Mutations in a minibinder against a Bacillus DUF4046 domain-containing protein

Target sequence: MQIKAITIEEIYQEILDGKRIRFPPNTWKLDKNNEMAKRVTRYLVTNILNWNEEEIKQNWNNALIAKYRLRGVLKHKYENSPYGMINDLYPNRFKEWEFKMTPLNFWTKKKPYNY

Starting minibinder: EEYDSIYINEPDPNSPDGKIVLVSVIRPGVPVGFYLIENTPEAIKEFIKYLRKEGKIEGKVKVREASPDDD

The predicted pose of the binder on its target:
């Protein structure tokens, strides 16, 4: 077959394997309703990390997202908000205050008081 | 914007001779589609015919080269 469809998850796996440097240009800009963003986020949480809710609340943060090569998604689709990113994937599953918070997040544009 | 577009991206890292490229198929209101095809004028024309036959693009299509700095 000279024409082969490939998924955003397959492209993401190539990036994680070091075979590809970045997602195709404009992928996130053209991602309607964050459908591609949610697919790669789900792939990371379930297929790569296989985390339950407690593990997500303890470990989901900017540094982890960057480590797993999704900094672009976080920046372009979620205003650098890890909570926004996971809440879009799992609406109404988590309260923002349930996530482990570091002192560095205190000084971001995001308000720390979401009680 | 108003046209369906095909972006020619970086070569497929698994290509035996480096002649297979990743392409993004962009349609207004439709999630981006990704494909691996040969990067030749003939293969691109056949790819466009394939997409039309499958109903995956309509009308005139712009073929563009993606810039590495567009991310």
């Amino acid at each position: 077959m000279q024409i082969k469809a490939i998924t955003i998850e397959e492209i993401y796996q190539e990036i994680l394997d070091g075979k590809r440097i970045r997602f195709p240009p404009n992928t996130w800009k053209l991602d309607k309703n964050n459908e591609m963003a949610k697919r790669v986020t789900r792939y990371l949480v379930t297929n790569i990390l296989n985390w339950n809710e407690e593990e997500i609340k303890q470990n989901w943060n900017n540094a982890l997202i960057a480590k797993y090569r999704l900094r672009g998604v976080l920046k372009h689709k979620y205003e650098n908000s890890p909570y926004g990113m996971i809440n879009d994937l799992y609406p109404n599953r988590f309260k923002e205050w349930e996530f482990k918070m570091t002192p560095l997040n205190f000084w971001t544009k995001k308000k720390p008081y979401n009680y | 914007e108003e046209y369906d577009s095909i972006y020619i991206n970086e070569p497929d890292p698994n290509s035996p001779d480096g002649k297979i490229v990743l392409v993004s198929v962009i349609r207004p209101g439709v999630p981006v589609g990704f494909y691996l095809i040969e990067n030749t004028p003939e293969a691109i024309k056949e790819f466009i015919k394939y997409l039309r036959k499958e109903g995956k693009i309509e009308g005139k299509v712009k073929v563009r080269e993606a810039s590495p700095d567009d991310d």

Every structure here, like every gain, loss or lack of change in binding, was computed rather than measured.

1. With tryptophan in place of the binder's Asp12 and leucine in place of Glu38, the modelled interaction got much weaker than in the starting design, which remained the reference. Loop residue Asp12 had sat near the like-charged target Glu14, and Glu38, on strand 3, had only grazed target Gln2. The variant could not be placed reliably, and those old contacts explained neither the loss nor which mutation caused it.

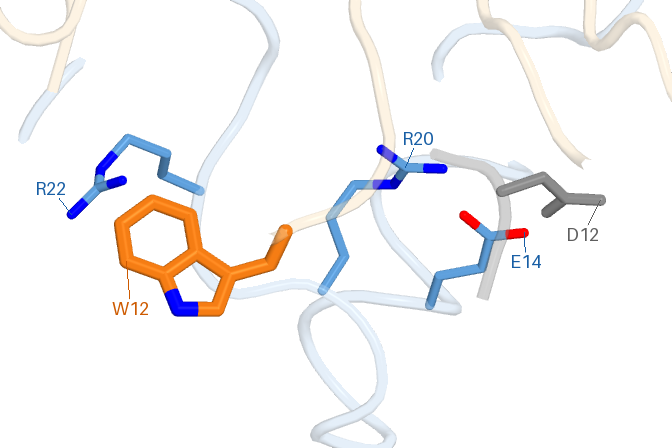
Tryptophan (orange) in place of Asp12 (gray), with target Glu14, Arg20 and Arg22 (blue) and the variant laid onto the earlier design's pose. These views use one predicted model apiece and draw its polar contacts as dashes; only those that persist from model to model count as bonds in the text.

2. Phenylalanine in place of Ile37 sent computed binding down. Both side chains lay against target Ile3 from strand 3, and the variant even added contacts from binder Tyr35 to Ile3 and binder Ala43 to target Met1. The ring may have fitted less comfortably, though the contacts showed no cause.

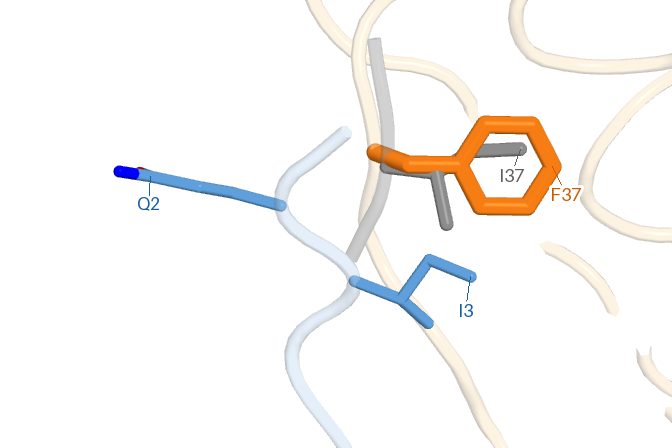
Phenylalanine in place of Ile37, with target Gln2 and Ile3.

3. Tyrosine in place of Phe34 left computed binding about level. This strand 3 residue kept its backbone hydrogen bond to target Ile6 and its seat against Ile6, Ile8, Ile11 and Pro24. It lost target Met36, while binder Ala43 reached target Met1. The hydrophobic patch apparently tolerated a hydroxyl without rewarding it.

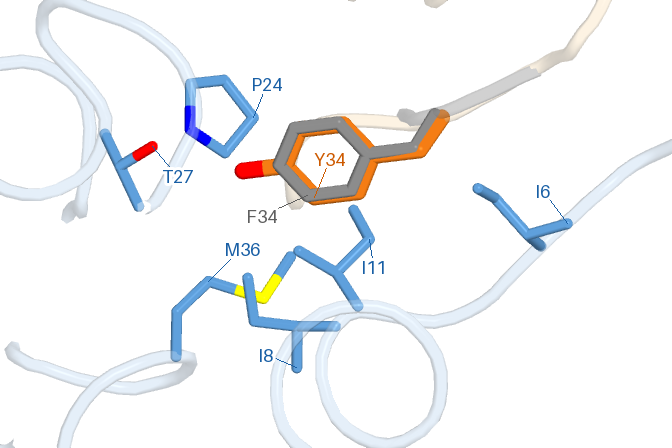
Tyrosine in place of Phe34, with target Ile6, Ile8, Ile11, Pro24, Thr27 and Met36.

4. Glutamate in place of Pro13 made little difference to the modelled interaction. The loop proline had rested on target Lys19, whereas glutamate met target Ile21 and formed a salt bridge with Arg22. That pairing may only have repaid the cost of stripping water from the charges.

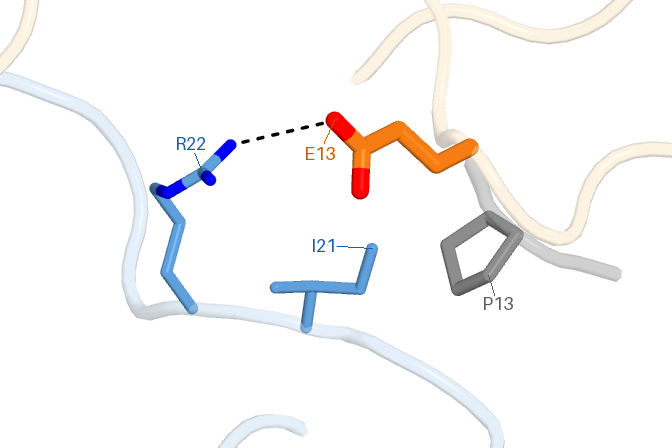
Glutamate in place of Pro13, with target Ile21 and Arg22 and the old binder laid onto the new pose.

5. With phenylalanine in place of Pro68, computed binding held steady. The proline, in a loop near the binder's end, had just brushed target Arg22, while the aromatic ring lay against both Arg22 and Pro25. Extra packing here seemed to be worth little.

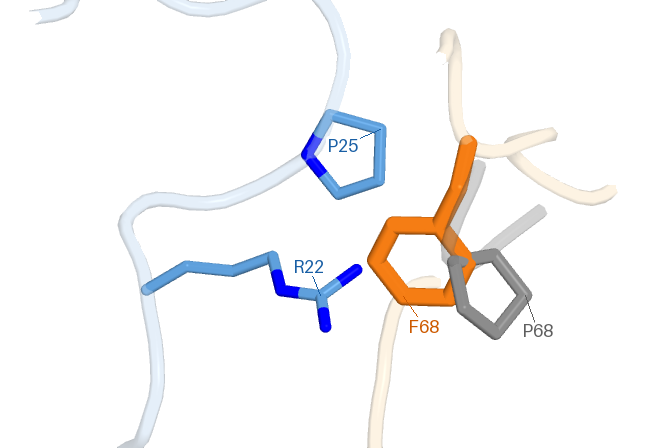
Phenylalanine in place of Pro68, with target Arg22 and Pro25.

6. Glutamine in place of Pro13 left the modelled interaction essentially unchanged. Like glutamate, it traded target Lys19 for Ile21. Hydrogen bonds also appeared from binder Asn14 to target Glu14 and from binder Asp69 to the backbone of target Asn26, without net benefit.

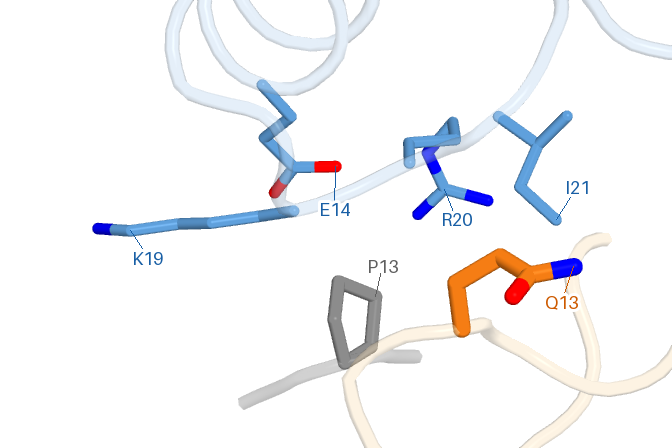
Glutamine in place of Pro13, with target Glu14, Lys19, Arg20 and Ile21.

7. Tryptophan in place of Phe34, together with serine in place of Ile37, drove computed binding sharply down. No dependable bound arrangement emerged. The larger ring may have overfilled the patch around target Ile6, and polar serine may have suited target Ile3 poorly, but the two effects could not be separated.

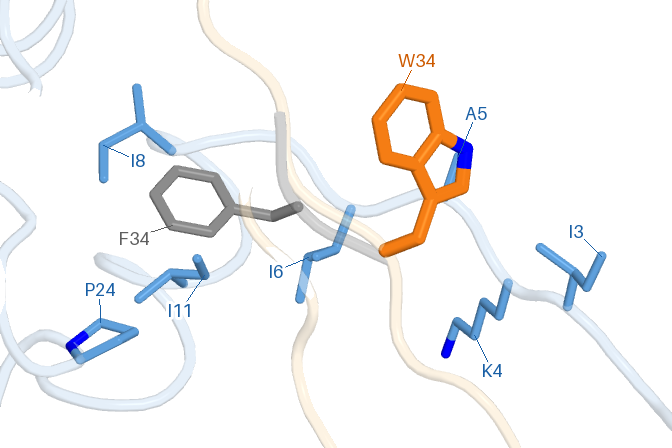
Tryptophan in place of Phe34, with target Ile3, Lys4, Ala5, Ile6, Ile8, Ile11 and Pro24.

8. Glutamate in place of Tyr35 made the modelled interaction far weaker. Tyrosine had covered target Lys4 and Ala5, between the two strand 3 residues that hydrogen-bonded to the target's backbone. The variant's placement was uncertain, but I would infer that the broad ring supported this strand pairing in a way a carboxylate could not.

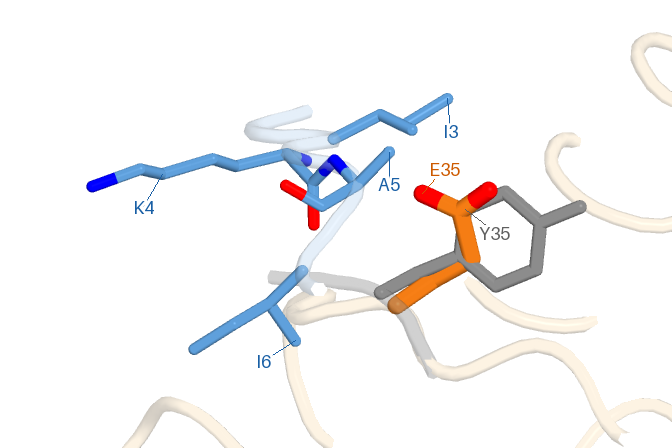
Glutamate in place of Tyr35, with target Ile3, Lys4, Ala5 and Ile6.

9. With tryptophan in place of Leu36, computed binding went down. This strand 3 position kept its backbone bond to target Lys4 and its packing against Lys4 and Ile6. It also reached target Arg20, which gained a salt bridge with binder Glu10. However, binder Leu22 lost target Ile11, suggesting that the bulk disturbed neighbouring hydrophobic packing.

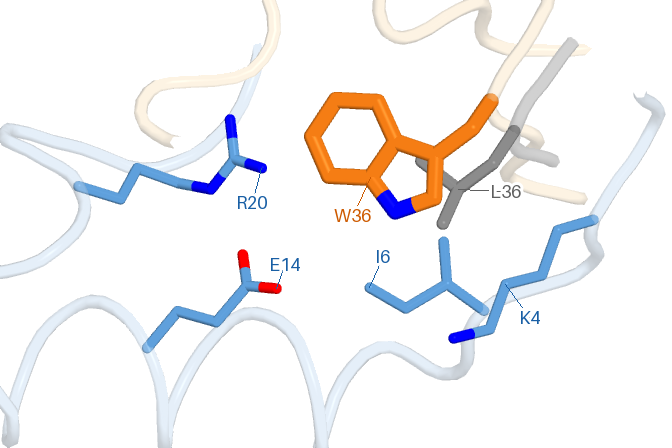
Tryptophan in place of Leu36, with target Lys4, Ile6, Glu14 and Arg20.

10. Lysine in place of Pro28 made the modelled interaction stronger, and this variant became the reference. Neither loop residue touched the target consistently, so the effect was probably indirect, perhaps through a freer backbone. Binder Pro31, Tyr35 and Ala43 picked up target Leu30, Ile3 and Met1, respectively, while binder Ile26 let go of Leu30.

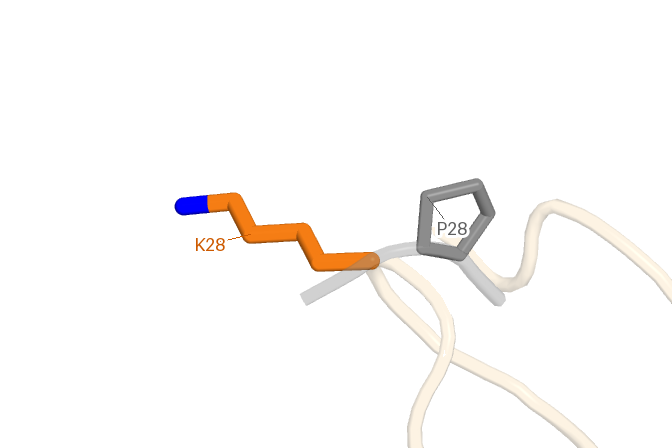
Lysine in place of Pro28, with no target residue near enough to draw.

11. Leucine in place of Glu42 had no appreciable effect on computed binding. This helix 1 position made no lasting target contact with either side chain, so the added hydrophobic surface presumably had nothing to bury against.

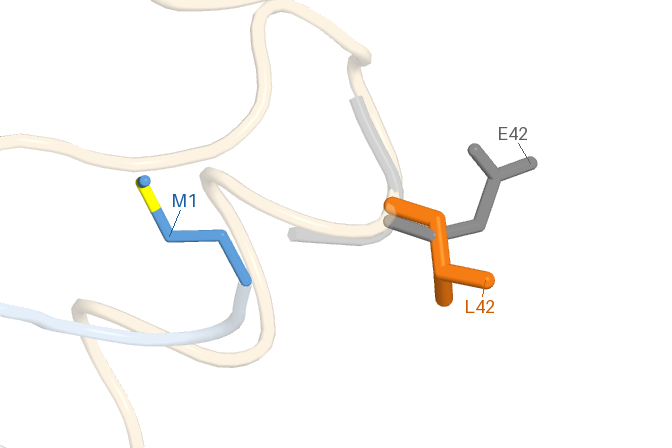
Leucine in place of Glu42, with target Met1.

12. With valine in place of Ser24, the modelled interaction got weaker. Serine, on strand 2, had lightly touched target Pro24, whereas valine found no stable partner. Binder Ile26 regained target Leu30, but binder Asn9 and Asn14 lost target Pro25 and Lys19, respectively. The branched side chain may have shifted how the sheet sat.

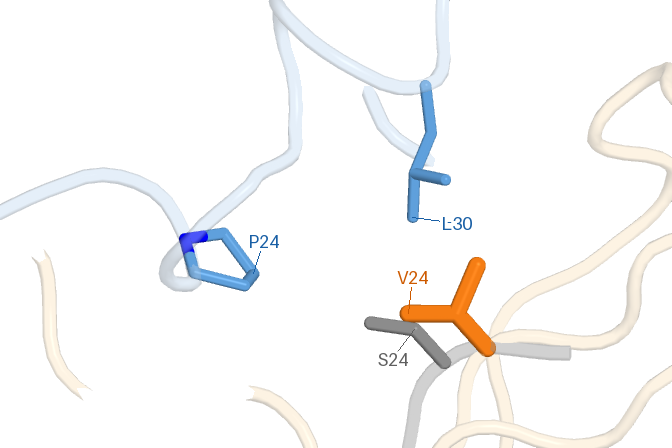
Valine in place of Ser24, with target Pro24 and Leu30.

13. Glutamine in place of Tyr7 sent computed binding up, and it joined Lys28 in the reference. From strand 1, tyrosine had leaned on target Leu30. Glutamine instead hydrogen-bonded to target Asn26 and the backbone of Pro25. An amide can both donate and accept hydrogen bonds, which likely suited the polar groups of this target loop.

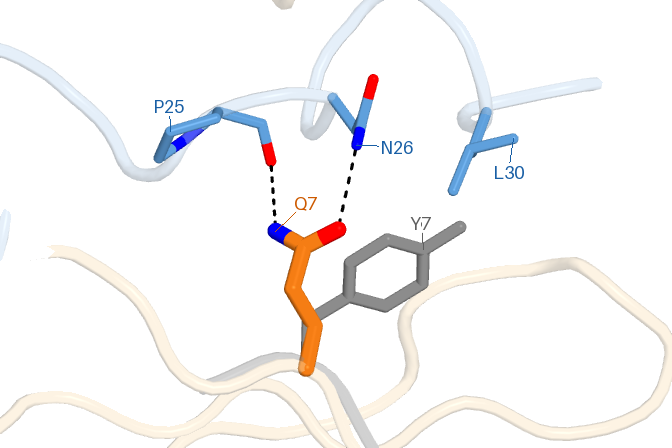
Glutamine in place of Tyr7, with target Pro25, Asn26 and Leu30.

14. Arginine in place of Pro31 and phenylalanine in place of Tyr50 made the modelled interaction much weaker. On strand 3, proline had simply touched target Leu30. Arginine packed against Thr27 and Leu30, hydrogen-bonded to the backbones of Asn26 and Thr27, and paired its own backbone with Leu30. Position 50, on helix 1, kept target Ile3, and binder Ile26 gained Leu30. These richer contacts did not explain the loss; a partly buried charge or the missing hydroxyl could have contributed.

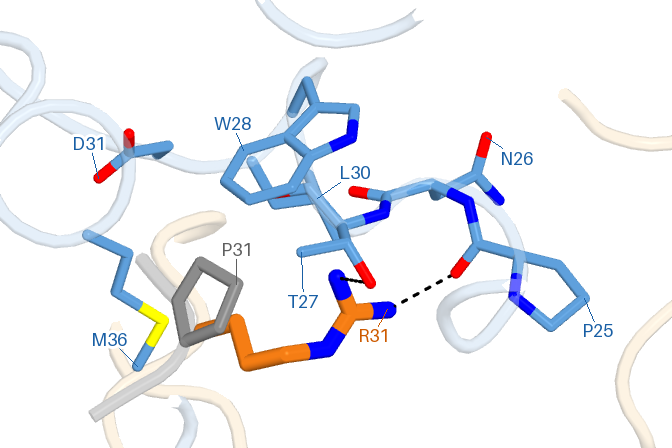
Arginine in place of Pro31, with target Pro25, Asn26, Thr27, Trp28, Leu30, Asp31 and Met36.

15. With leucine in place of Pro31 and isoleucine in place of Val32, computed binding went up, and both entered the reference. Leucine kept target Leu30, added Thr27 and Met36, and made a backbone hydrogen bond with Leu30, while position 32 still only skimmed Met36. Arginine had made that bond too, so nonpolar packing was a likelier explanation, although neither mutation was tested alone. Elsewhere, binder Asn9 moved from target Pro25 to Pro24, binder Pro13 and Leu22 gained target Glu14 and Arg20, respectively, and binder Asp12 lost a salt bridge to Arg20.

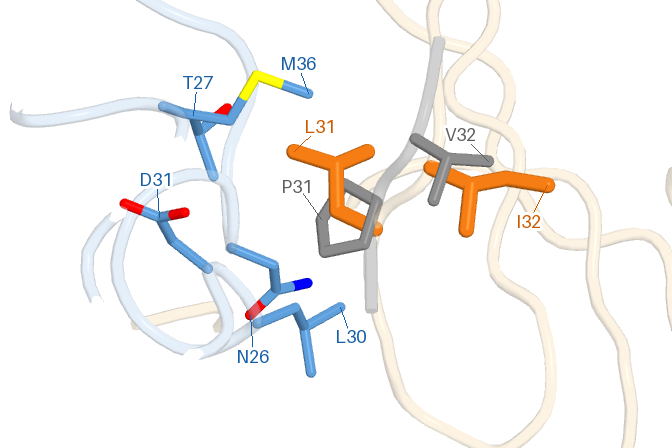
Leucine in place of Pro31 and isoleucine in place of Val32, with target Asn26, Thr27, Leu30, Asp31 and Met36.

16. Leucine in place of Ile37 left the modelled interaction about as strong as before. Isoleucine had packed against target Ile3, but leucine held no persistent contact, which suggested that this piece of packing was dispensable.

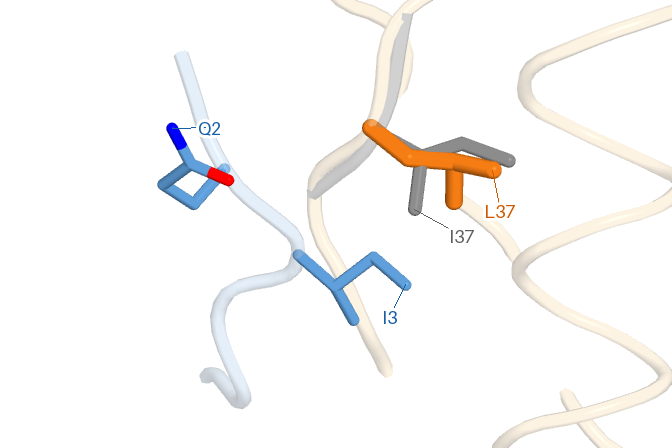
Leucine in place of Ile37, with target Gln2 and Ile3.

17. With glutamine in place of Asp71, computed binding hardly moved. The terminal aspartate had lain against target Pro25 and hydrogen-bonded to the backbone of Asn26, whereas glutamine scarcely reached Pro25. Those tail contacts apparently contributed little.

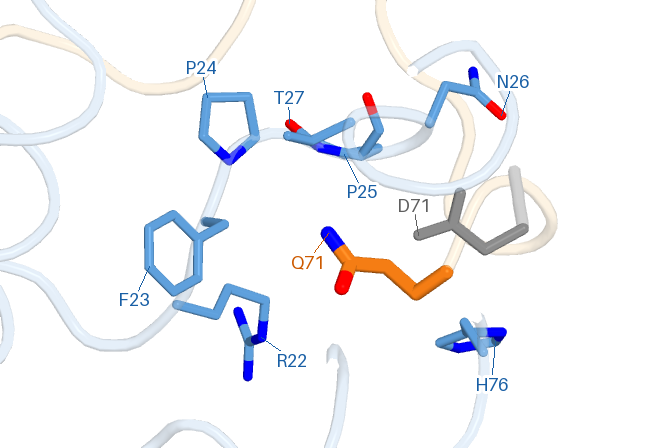
Glutamine in place of Asp71, with target Arg22, Phe23, Pro24, Pro25, Asn26, Thr27 and His76.

18. Alanine in place of Ile37, combined with tryptophan in place of Phe47 on helix 1, was neutral for computed binding. Both positions still touched target Ile3. Binder Glu38 gained a backbone bond with target Gln2, and binder Tyr50 and Leu51 reached target Met1 and Ile3, respectively. Against that, binder Leu36 stopped packing on target Lys4, and binder Asp71 lost target Pro25 and Asn26. The gains and losses may have cancelled.

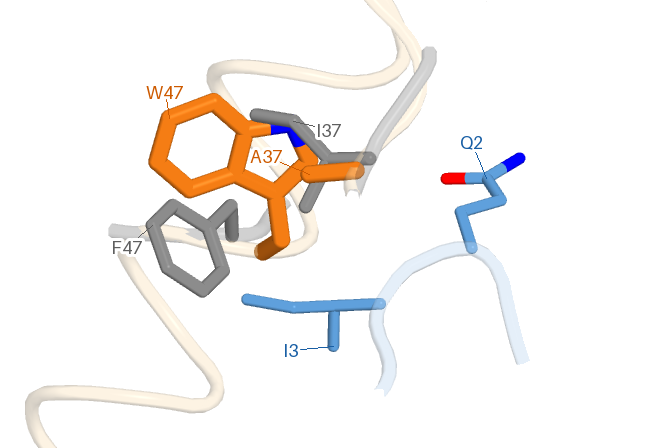
Alanine in place of Ile37 and tryptophan in place of Phe47, with target Gln2 and Ile3.

The best design overall was variant 15, carrying Gln7, Lys28, Leu31 and Ile32. Its modelled interaction was far stronger than the starting design's, and its interface was predicted with confidence.

Final sequence: EEYDSIQINEPDPNSPDGKIVLVSVIRKGVLIGFYLIENTPEAIKEFIKYLRKEGKIEGKVKVREASPDDD

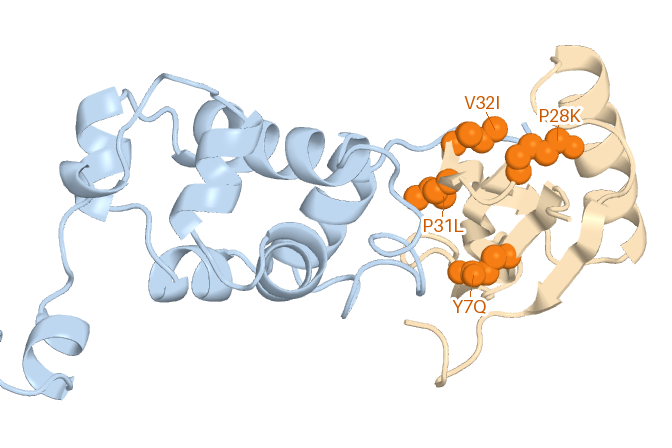
The whole final complex, with the target pale blue, the binder pale orange and side chains that differ from the start as orange spheres.

The predictions favored a binder whose strand 3 paired with the target's N-terminal stretch, through backbone bonds from Phe34 to target Ile6 and from Leu36 to target Lys4. That strand did best with phenylalanine or tyrosine at 34 on the hydrophobic patch, tyrosine at 35 and leucine at 36, with binder Leu22 alongside on target Ile11 and Pro24. Binder Phe47 and Tyr50 covered target Ile3, while position 37 allowed some latitude. Around target Pro25 to Leu30, the predictions preferred a hydrogen-bonding glutamine at binder position 7 and the aliphatic pair Leu31 and Ile32, helped from outside the interface by lysine at 28.

They disfavored glutamate at 35, tryptophan at 36, phenylalanine at 37 and valine at 24, as well as the pairs Trp12 with Leu38, Trp34 with Ser37, and Arg31 with Phe50. New contacts from loop positions 13 and 68 brought no computed gain, so fit along the binder's sheet appeared to matter more than simply touching more of the target.